Side-chain replacements in a minibinder against a thioesterase domain

The surface covered by this 63-residue minibinder lay on a thioesterase domain-containing protein from Alphaproteobacteria. It comprised exposed strands, helical residues beside them, and a stretch near the C-terminus that mixed hydrophobic and charged side chains. All structures and effects on binding described here were computed, not measured.

Target sequence: MKNNRLAEQAALGLDGVIDKTDPTHSKHLYGLVVQYEDIDAGGIVYHATYLNFAERARSALLRASKFDVQLWLVEEHQGFVIKHIETDYLSPAKLHNRLIVETSCLQLGGASTLLQQNITSFDRSHIFARVMVKAAWVDIELGPRKFPEPLQIVLRSFQPE

Starting binder: SFLALVVNEAVTHMLDRLDEAYENGDDSEIEADDDNGGVLKMNDDERRVWDEFKEEIYAYLAQ

Here is the predicted structure of the unmutated complex.
């Protein structure tokens, strides 16, 4: 019998849930159901759609962590840019599958971060895709800059160690 | 929330320079600002490159 309590919570919340079962760091869990729009004619998730799932999960992580990235963009002219994305396509997800996007922070610098996003089965026992995202913080007017302190605190909470 | 813009080679190098400066504790690459820590010091050529990238950001946001 698999314990799906955290996955059920992630499926009920618009922004997922922060999994704190590992006392050394948190993971963010974002639940979704594969829709007709997500699949190709063969009934499996189109490869580029996994990037959309990952993006929705990153946005949800920031909202769940109470970091208002839209406010920073509009009022402070600061935001993330993506330097690099890599994706491993490990197993096909199918129509009506319930998925979990599990996000953690593998590397955290003063102005950039490497996020790992595992797109898994609902019970989190099987990985369909792994997305690695390298993102940097910028001031649109002034150029590359240090993460604001509240954001660095959020990101560090998802970093193992 | 994450801007999925094309980041050209020059911008990528500037981002990497800032990362390296923080990793190494090298304050010479960073301008202090009054609130939240530093912004990468840029020479005139880098400023021009950044100003072009800024225009791409605003064009993207206007969509």
């Amino acid at each position: 019998m698999k314990n799906n309590r955290l996955a059920e919570q992630a499926a009920l919340g618009l922004d997922g849930v922060i999994d704190k079962t590992d006392p050394t760091h948190s993971k963010h869990l974002y639940g979704l159901v594969v829709q007709y729009e997500d699949i190709d004619a063969g009934g499996i998730v189109y490869h580029a759609t996994y990037l959309n799932f990952a993006e929705r999960a990153r946005s949800a992580l920031l909202r769940a962590s109470k970091f208002d990235v839209q406010l920073w963009l509009v009022e402070e002219h600061q935001g993330f840019v993506i330097k690099h994305i890599e994706t491993d396509y490990l197993s096909p997800a199918k129509l009506h599958n319930r998925l979990i996007v599990e996000t953690s922070c593998l590397q955290l610098g003063g102005a950039s971060t490497l996020l790992q996003q595992n797109i898994t089965s609902f019970d989190r026992s099987h990985i369909f895709a792994r997305v690695m995202v390298k993102a940097a913080w910028v001031d649109i007017e002034l150029g590359p800059r240090k993460f604001p302190e509240p954001l660095q605190i959020v990101l560090r909470s998802f970093q193992p160690e | 929330s994450f801007l999925a813009l094309v980041v050209n080679e020059a911008v990528t190098h500037m981002l990497d320079r800032l990362d390296e400066a923080y990793e190494n504790g090298d304050d010479s690459e960073i301008e202090a600002d009054d609130d939240n820590g530093g912004v990468l010091k840029m020479n005139d050529d880098e400023r021009r490159v950044w100003d072009e990238f800024k225009e791409e950001i605003y064009a993207y946001l206007a969509q």

The binder's N-terminal loop lay along the target's strand at Phe80, and its first helix faced target Lys83 and Pro144. Its connecting loop followed the target backbone from Pro144 to Lys146, and its second helix covered target Ile140. Each mutant was compared with the baseline, the best design up to that point.

Y22F + M42E + R47V was predicted to destabilize the complex greatly. Binder Tyr22 had rested against target Gly110 and Lys146, Met42 had grazed Leu142, and Arg47 had hydrogen-bonded to the backbone of Glu141 and Leu142. Valine cannot make those bonds, but the mutant could not be placed reliably, so the cause remained open.

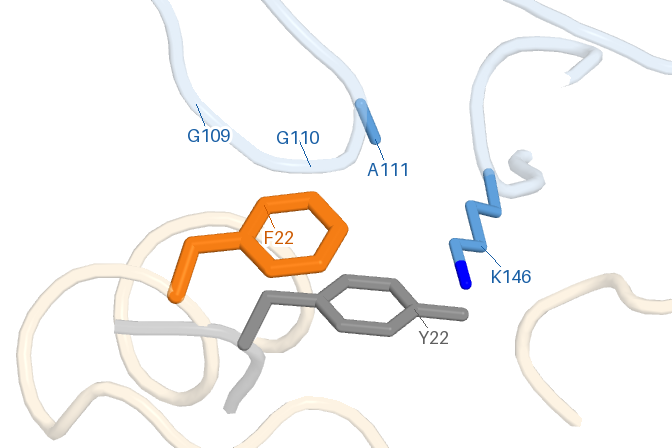
Y22F near target Gly110 and Lys146, with the mutant laid onto the earlier pose, the old side chain gray, the new one orange and target residues blue. Dashes in these pictures mark polar contacts in a single prediction; the text goes by what most predictions agree on, which may be fewer bonds.

With I57M installed, the design was modelled as an equivalent binder. Both side chains touched target Ile140, suggesting that either hydrophobic shape would serve.

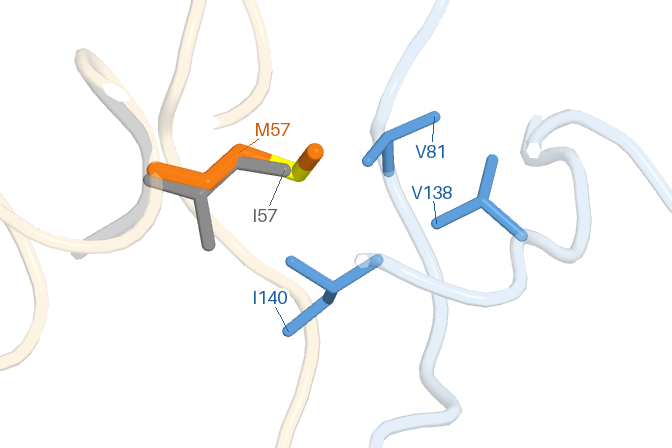
I57M with target Val81, Val138 and Ile140.

D16W probably bound more loosely, by prediction. Binder Asp16 had formed a salt bridge with target Lys83, which tryptophan only brushed. The lysine seemed better served by an opposite charge than by a large ring.

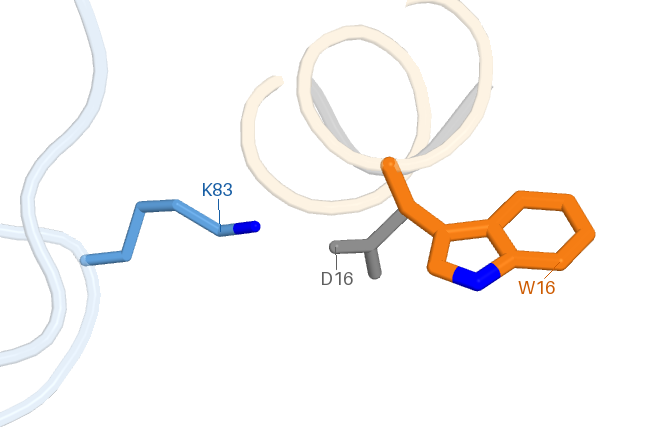
D16W with target Lys83.

F2Y left predicted stability about unchanged. Binder Phe2 had nestled among target Arg58, Phe80, Ile82 and Ala135, whereas tyrosine retained only Phe80. The contacts did not explain why this cost so little.

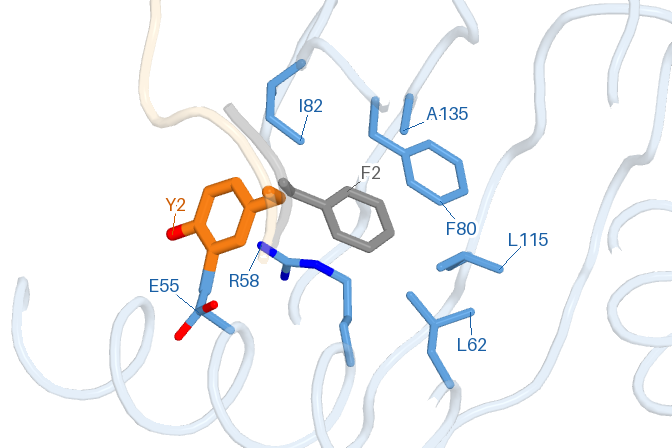
F2Y with target Arg58, Phe80, Ile82 and Ala135.

Y58F gave a binder computed to be on a par with the baseline. Binder Tyr58 had touched target Ile140 and hydrogen-bonded to Glu141, and phenylalanine kept neither contact. Gains near the binder's N-terminus, including a backbone bond from Ala4 to target Ile82, may have compensated.

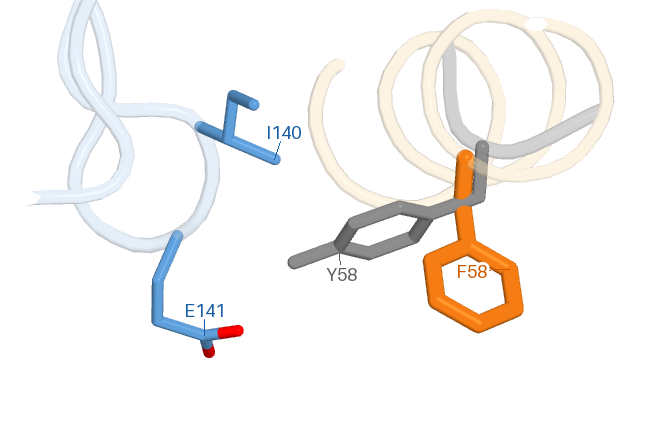
Y58F with target Ile140 and Glu141.

L15Y was practically indistinguishable from the baseline in predicted binding. Tyrosine kept the leucine's contacts with target Lys83, Ala136 and Pro144, reached Ala111 and Trp137, and hydrogen-bonded to the Trp137 backbone. There was evidently room for a ring, though the extra contacts brought no clear benefit.

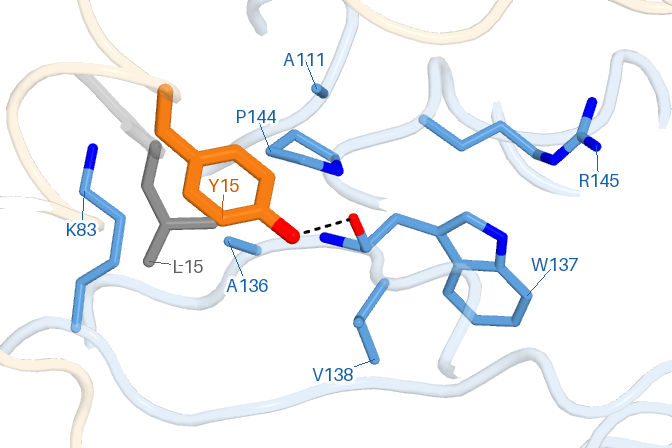
L15Y with target Lys83, Ala111, Ala136, Trp137 and Pro144.

Y22L was predicted to stabilize the complex and became the baseline. Leucine preserved the tyrosine's contacts with target Gly110 and Lys146 and added Ala111. A compact, branched side chain probably fitted these small residues better than a flat ring.

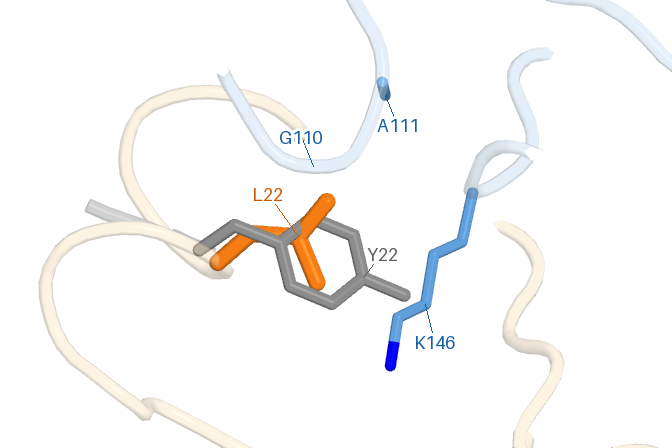
Y22L with target Gly110, Ala111 and Lys146.

With D16K + D33K + K54Y, the design was modelled as a far inferior binder. Each replacement removed a salt bridge: binder Asp16 to target Lys83, Asp33 to Arg145, and Lys54 to Glu141. The bridge from binder Asp19 to Lys83 also disappeared. Putting lysines near positive target residues plausibly compounded these losses.

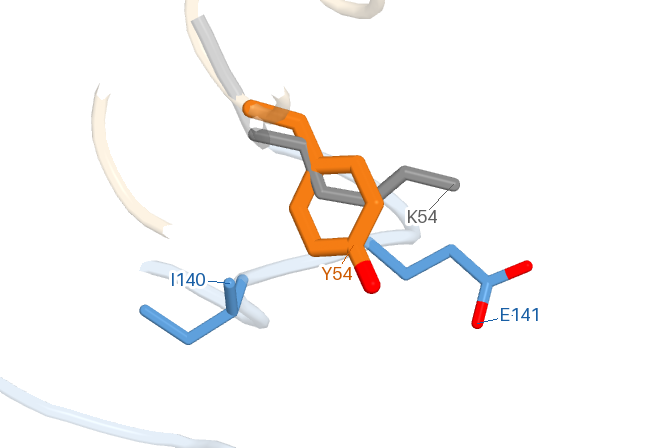
K54Y, from the triple mutant, with target Ile140 and Glu141.

K54Y alone was also expected to bind more loosely, though less drastically. Tyrosine still lay against target Ile140 and Glu141 but could not pair with the glutamate's charge. Salt bridges from binder Asp19 and Asp33 and the Tyr58 hydrogen bond went too. Lysine apparently suited this spot by offering both an aliphatic stem and a positive tip.

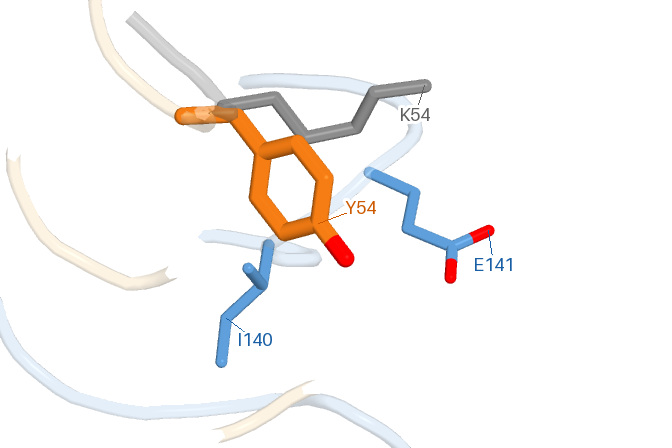
K54Y alone, with target Ile140 and Glu141.

F53K destabilized the modelled complex. Binder Phe53 had covered target Val81, while lysine found no lasting partner, and the backbone bond from binder Leu3 to target Phe80 was lost. The ring may have helped seat the neighbouring N-terminal segment.

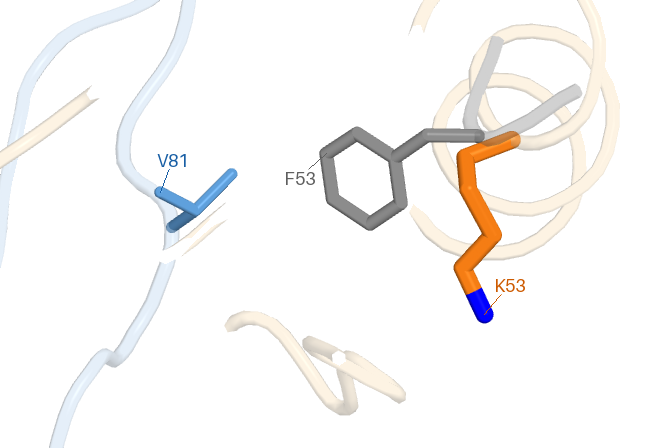
F53K with target Val81.

D33Q + G38D + L40F yielded a poorer predicted binder. Binder positions 38 and 40 kept their backbone bonds to target Lys146 and Pro144, but Gln33 gave up the salt bridge to Arg145, and Asp19 lost its bridge to Lys83. Weaker charge pairing was a plausible cause, although no single replacement could be blamed.

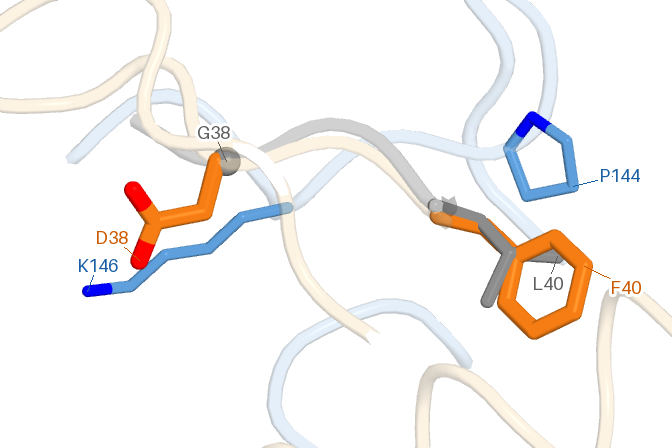
G38D + L40F with target Pro144 and Lys146.

T12S + L22W + Y58N was probably looser than the baseline in the calculations. Binder Ser12 gained a hydrogen bond to target Lys83, while Asp19 lost its bridge there. Trp22 reached target Gly109 but left Ala111, and Asn58 dropped the bond to Glu141. Losing Ala111 was consistent with a preference for leucine at 22, without proving it.

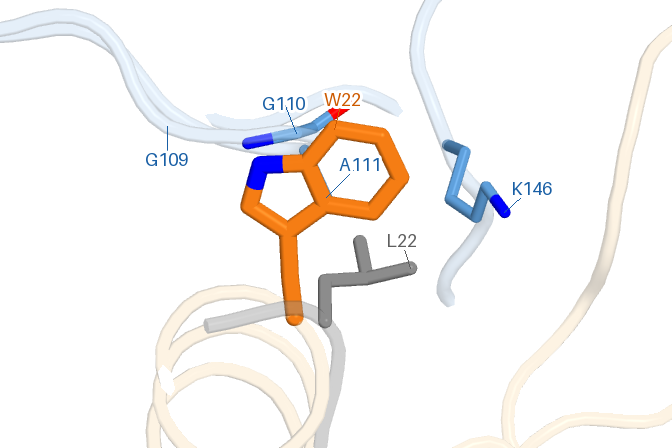
L22W with target Gly109, Gly110, Ala111 and Lys146.

N8D + G37Y + A62L stabilized the predicted complex, and all three replacements were carried into the new baseline. Binder Gly37 had only skimmed the target, whereas Tyr37 hydrogen-bonded to Lys146 and, through its backbone, to Arg145. The backbone of binder Asp35 also engaged Arg145 as the Asp33 salt bridge disappeared. Positions 8 and 62 made no persistent target contact before or after. This pointed to the loop, but G37Y was never tested alone.

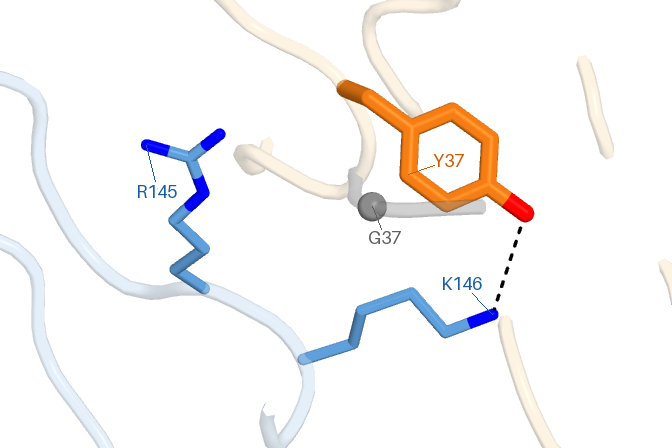
G37Y with target Arg145 and Lys146.

With N36F + F53M + L61W in place, the design was computed to be a much weaker binder. Binder Phe36 gained contact with target Leu142, but Met53 let go of Val81. Trp61 spread beyond the leucine's partner, target Leu73, and hydrogen-bonded to the Phe80 backbone, while binder Leu3 lost its own bond there. The indole may have competed with the N-terminal segment for that strand edge.

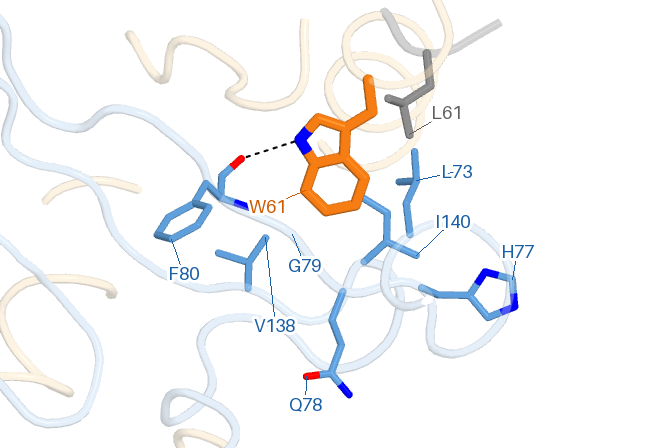
L61W with target Leu73, Phe80, Val138 and Ile140, with the old binder laid onto the new pose.

L22E was expected to loosen binding. Glutamate formed a salt bridge with target Lys146 and still touched Gly110, but lost Ala111. An exposed ion pair apparently could not replace the leucine's nonpolar fit.

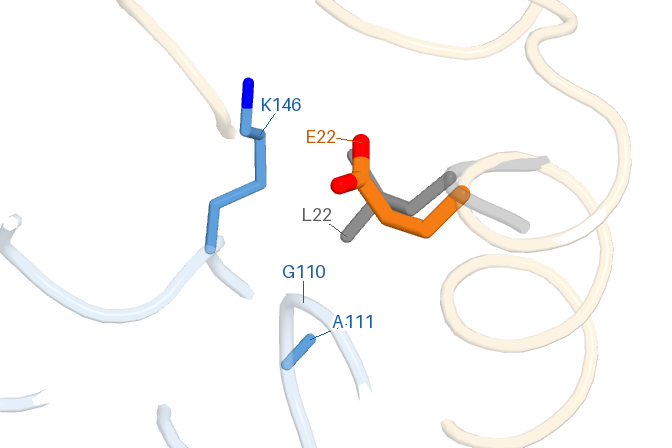
L22E with target Gly110, Ala111 and Lys146.

S1H + L22A + V39Y strongly destabilized the modelled complex. Binder position 1 remained peripheral, and Ala22 scarcely reached target Gly110 and Lys146. Tyr39 added target Asp139 to the valine's contacts with Leu142 and Arg145, but binder Asp35 and Tyr37 lost their backbone bonds to Arg145. Both the shortened side chain and the disturbed loop could have contributed.

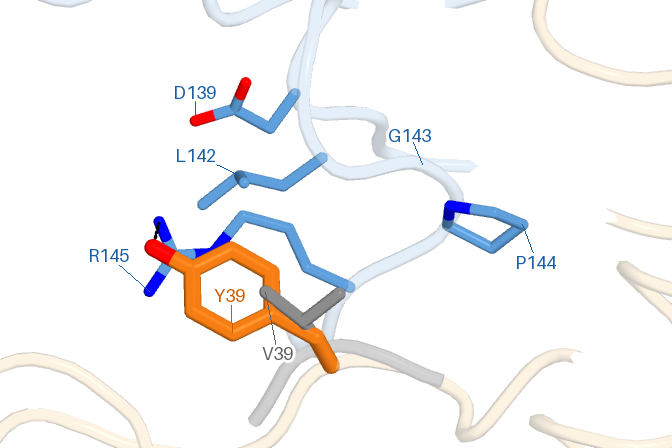
V39Y with target Asp139, Leu142 and Arg145.

L3I produced an equivalent binder in the prediction. The side chain shifted from target Val81 to Phe80, while the backbone bonds to Phe80 and Ile82 held. Strand pairing seemed to matter more than the choice of isomer.

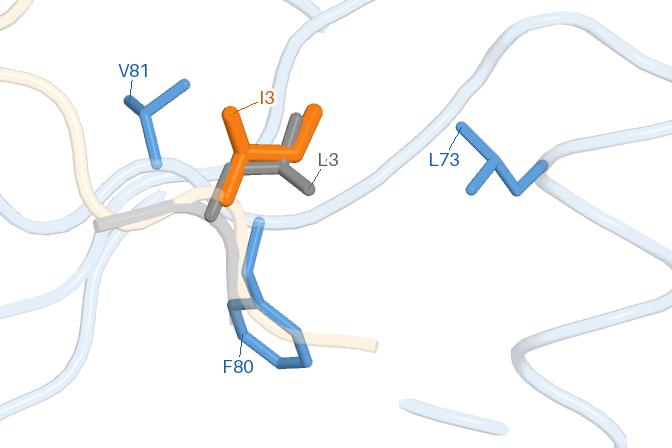
L3I with target Phe80 and Val81.

Y37I + L40F + M42L probably weakened modelled binding. Binder Phe40 retained the leucine's contacts with target Pro144, which Leu42 now touched more firmly. Ile37, however, lost both of the tyrosine's hydrogen bonds, and Asp35 released target Arg145. This again implicated the loop's polar contacts, although L40F, now in two weaker mutants, could not be cleared.

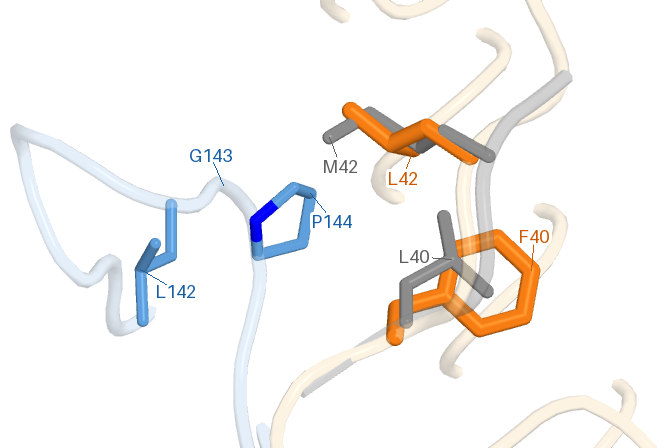
L40F + M42L with target Leu142, Gly143 and Pro144.

W50T was predicted to destabilize the complex severely. Binder Trp50 had lain against target Val138, Gly143 and Pro144 and hydrogen-bonded to the Ile140 backbone. Threonine made only glancing contacts, presumably being too short either to fill the space or to reach that backbone.

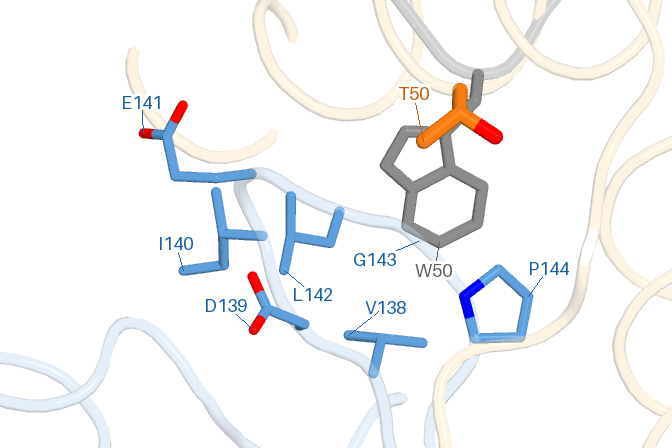
W50T with target Val138, Ile140, Gly143 and Pro144.

The best design overall carried N8D + Y22L + G37Y + A62L. It was predicted to bind far better than the starting design, with a confidently modelled interface.

Final binder: SFLALVVDEAVTHMLDRLDEALENGDDSEIEADDDNYGVLKMNDDERRVWDEFKEEIYAYLLQ

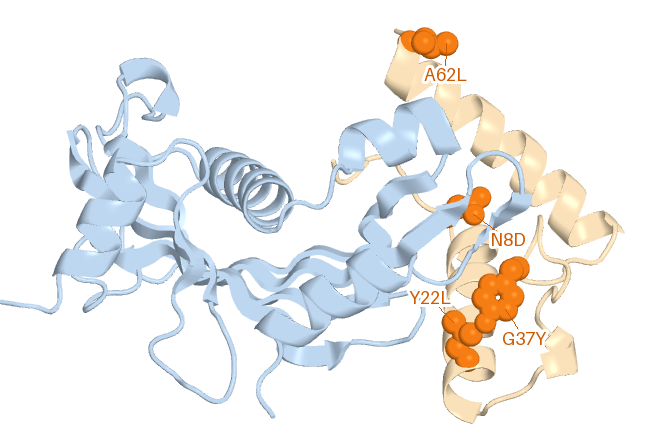
The final complex, with the target pale blue, the binder pale orange and side chains that differ from the start as orange spheres.

The predictions favored a binder that covered the target's nonpolar patches with well-sized side chains: tryptophan at 50 against target Val138, Gly143 and Pro144, phenylalanine at 53 over Val81, and leucine at 22 against Gly110 and Ala111. They also favored complementary charges, with binder Asp16, accompanied by Asp19, at target Lys83 and binder Lys54 at Glu141. Backbone bonds ran from binder position 3 to target Phe80 and Ile82, and from the loop bearing Tyr37 to target Pro144, Arg145 and Lys146. Positions 2, 3, 15, 57 and 58 tolerated the hydrophobic or aromatic alternatives tried. The changes to avoid, on these predictions, were shrinking Trp50, putting charge at 22 or 53, removing the charges at 16 or 54 and, less certainly, adding bulk that displaced the backbone bonds.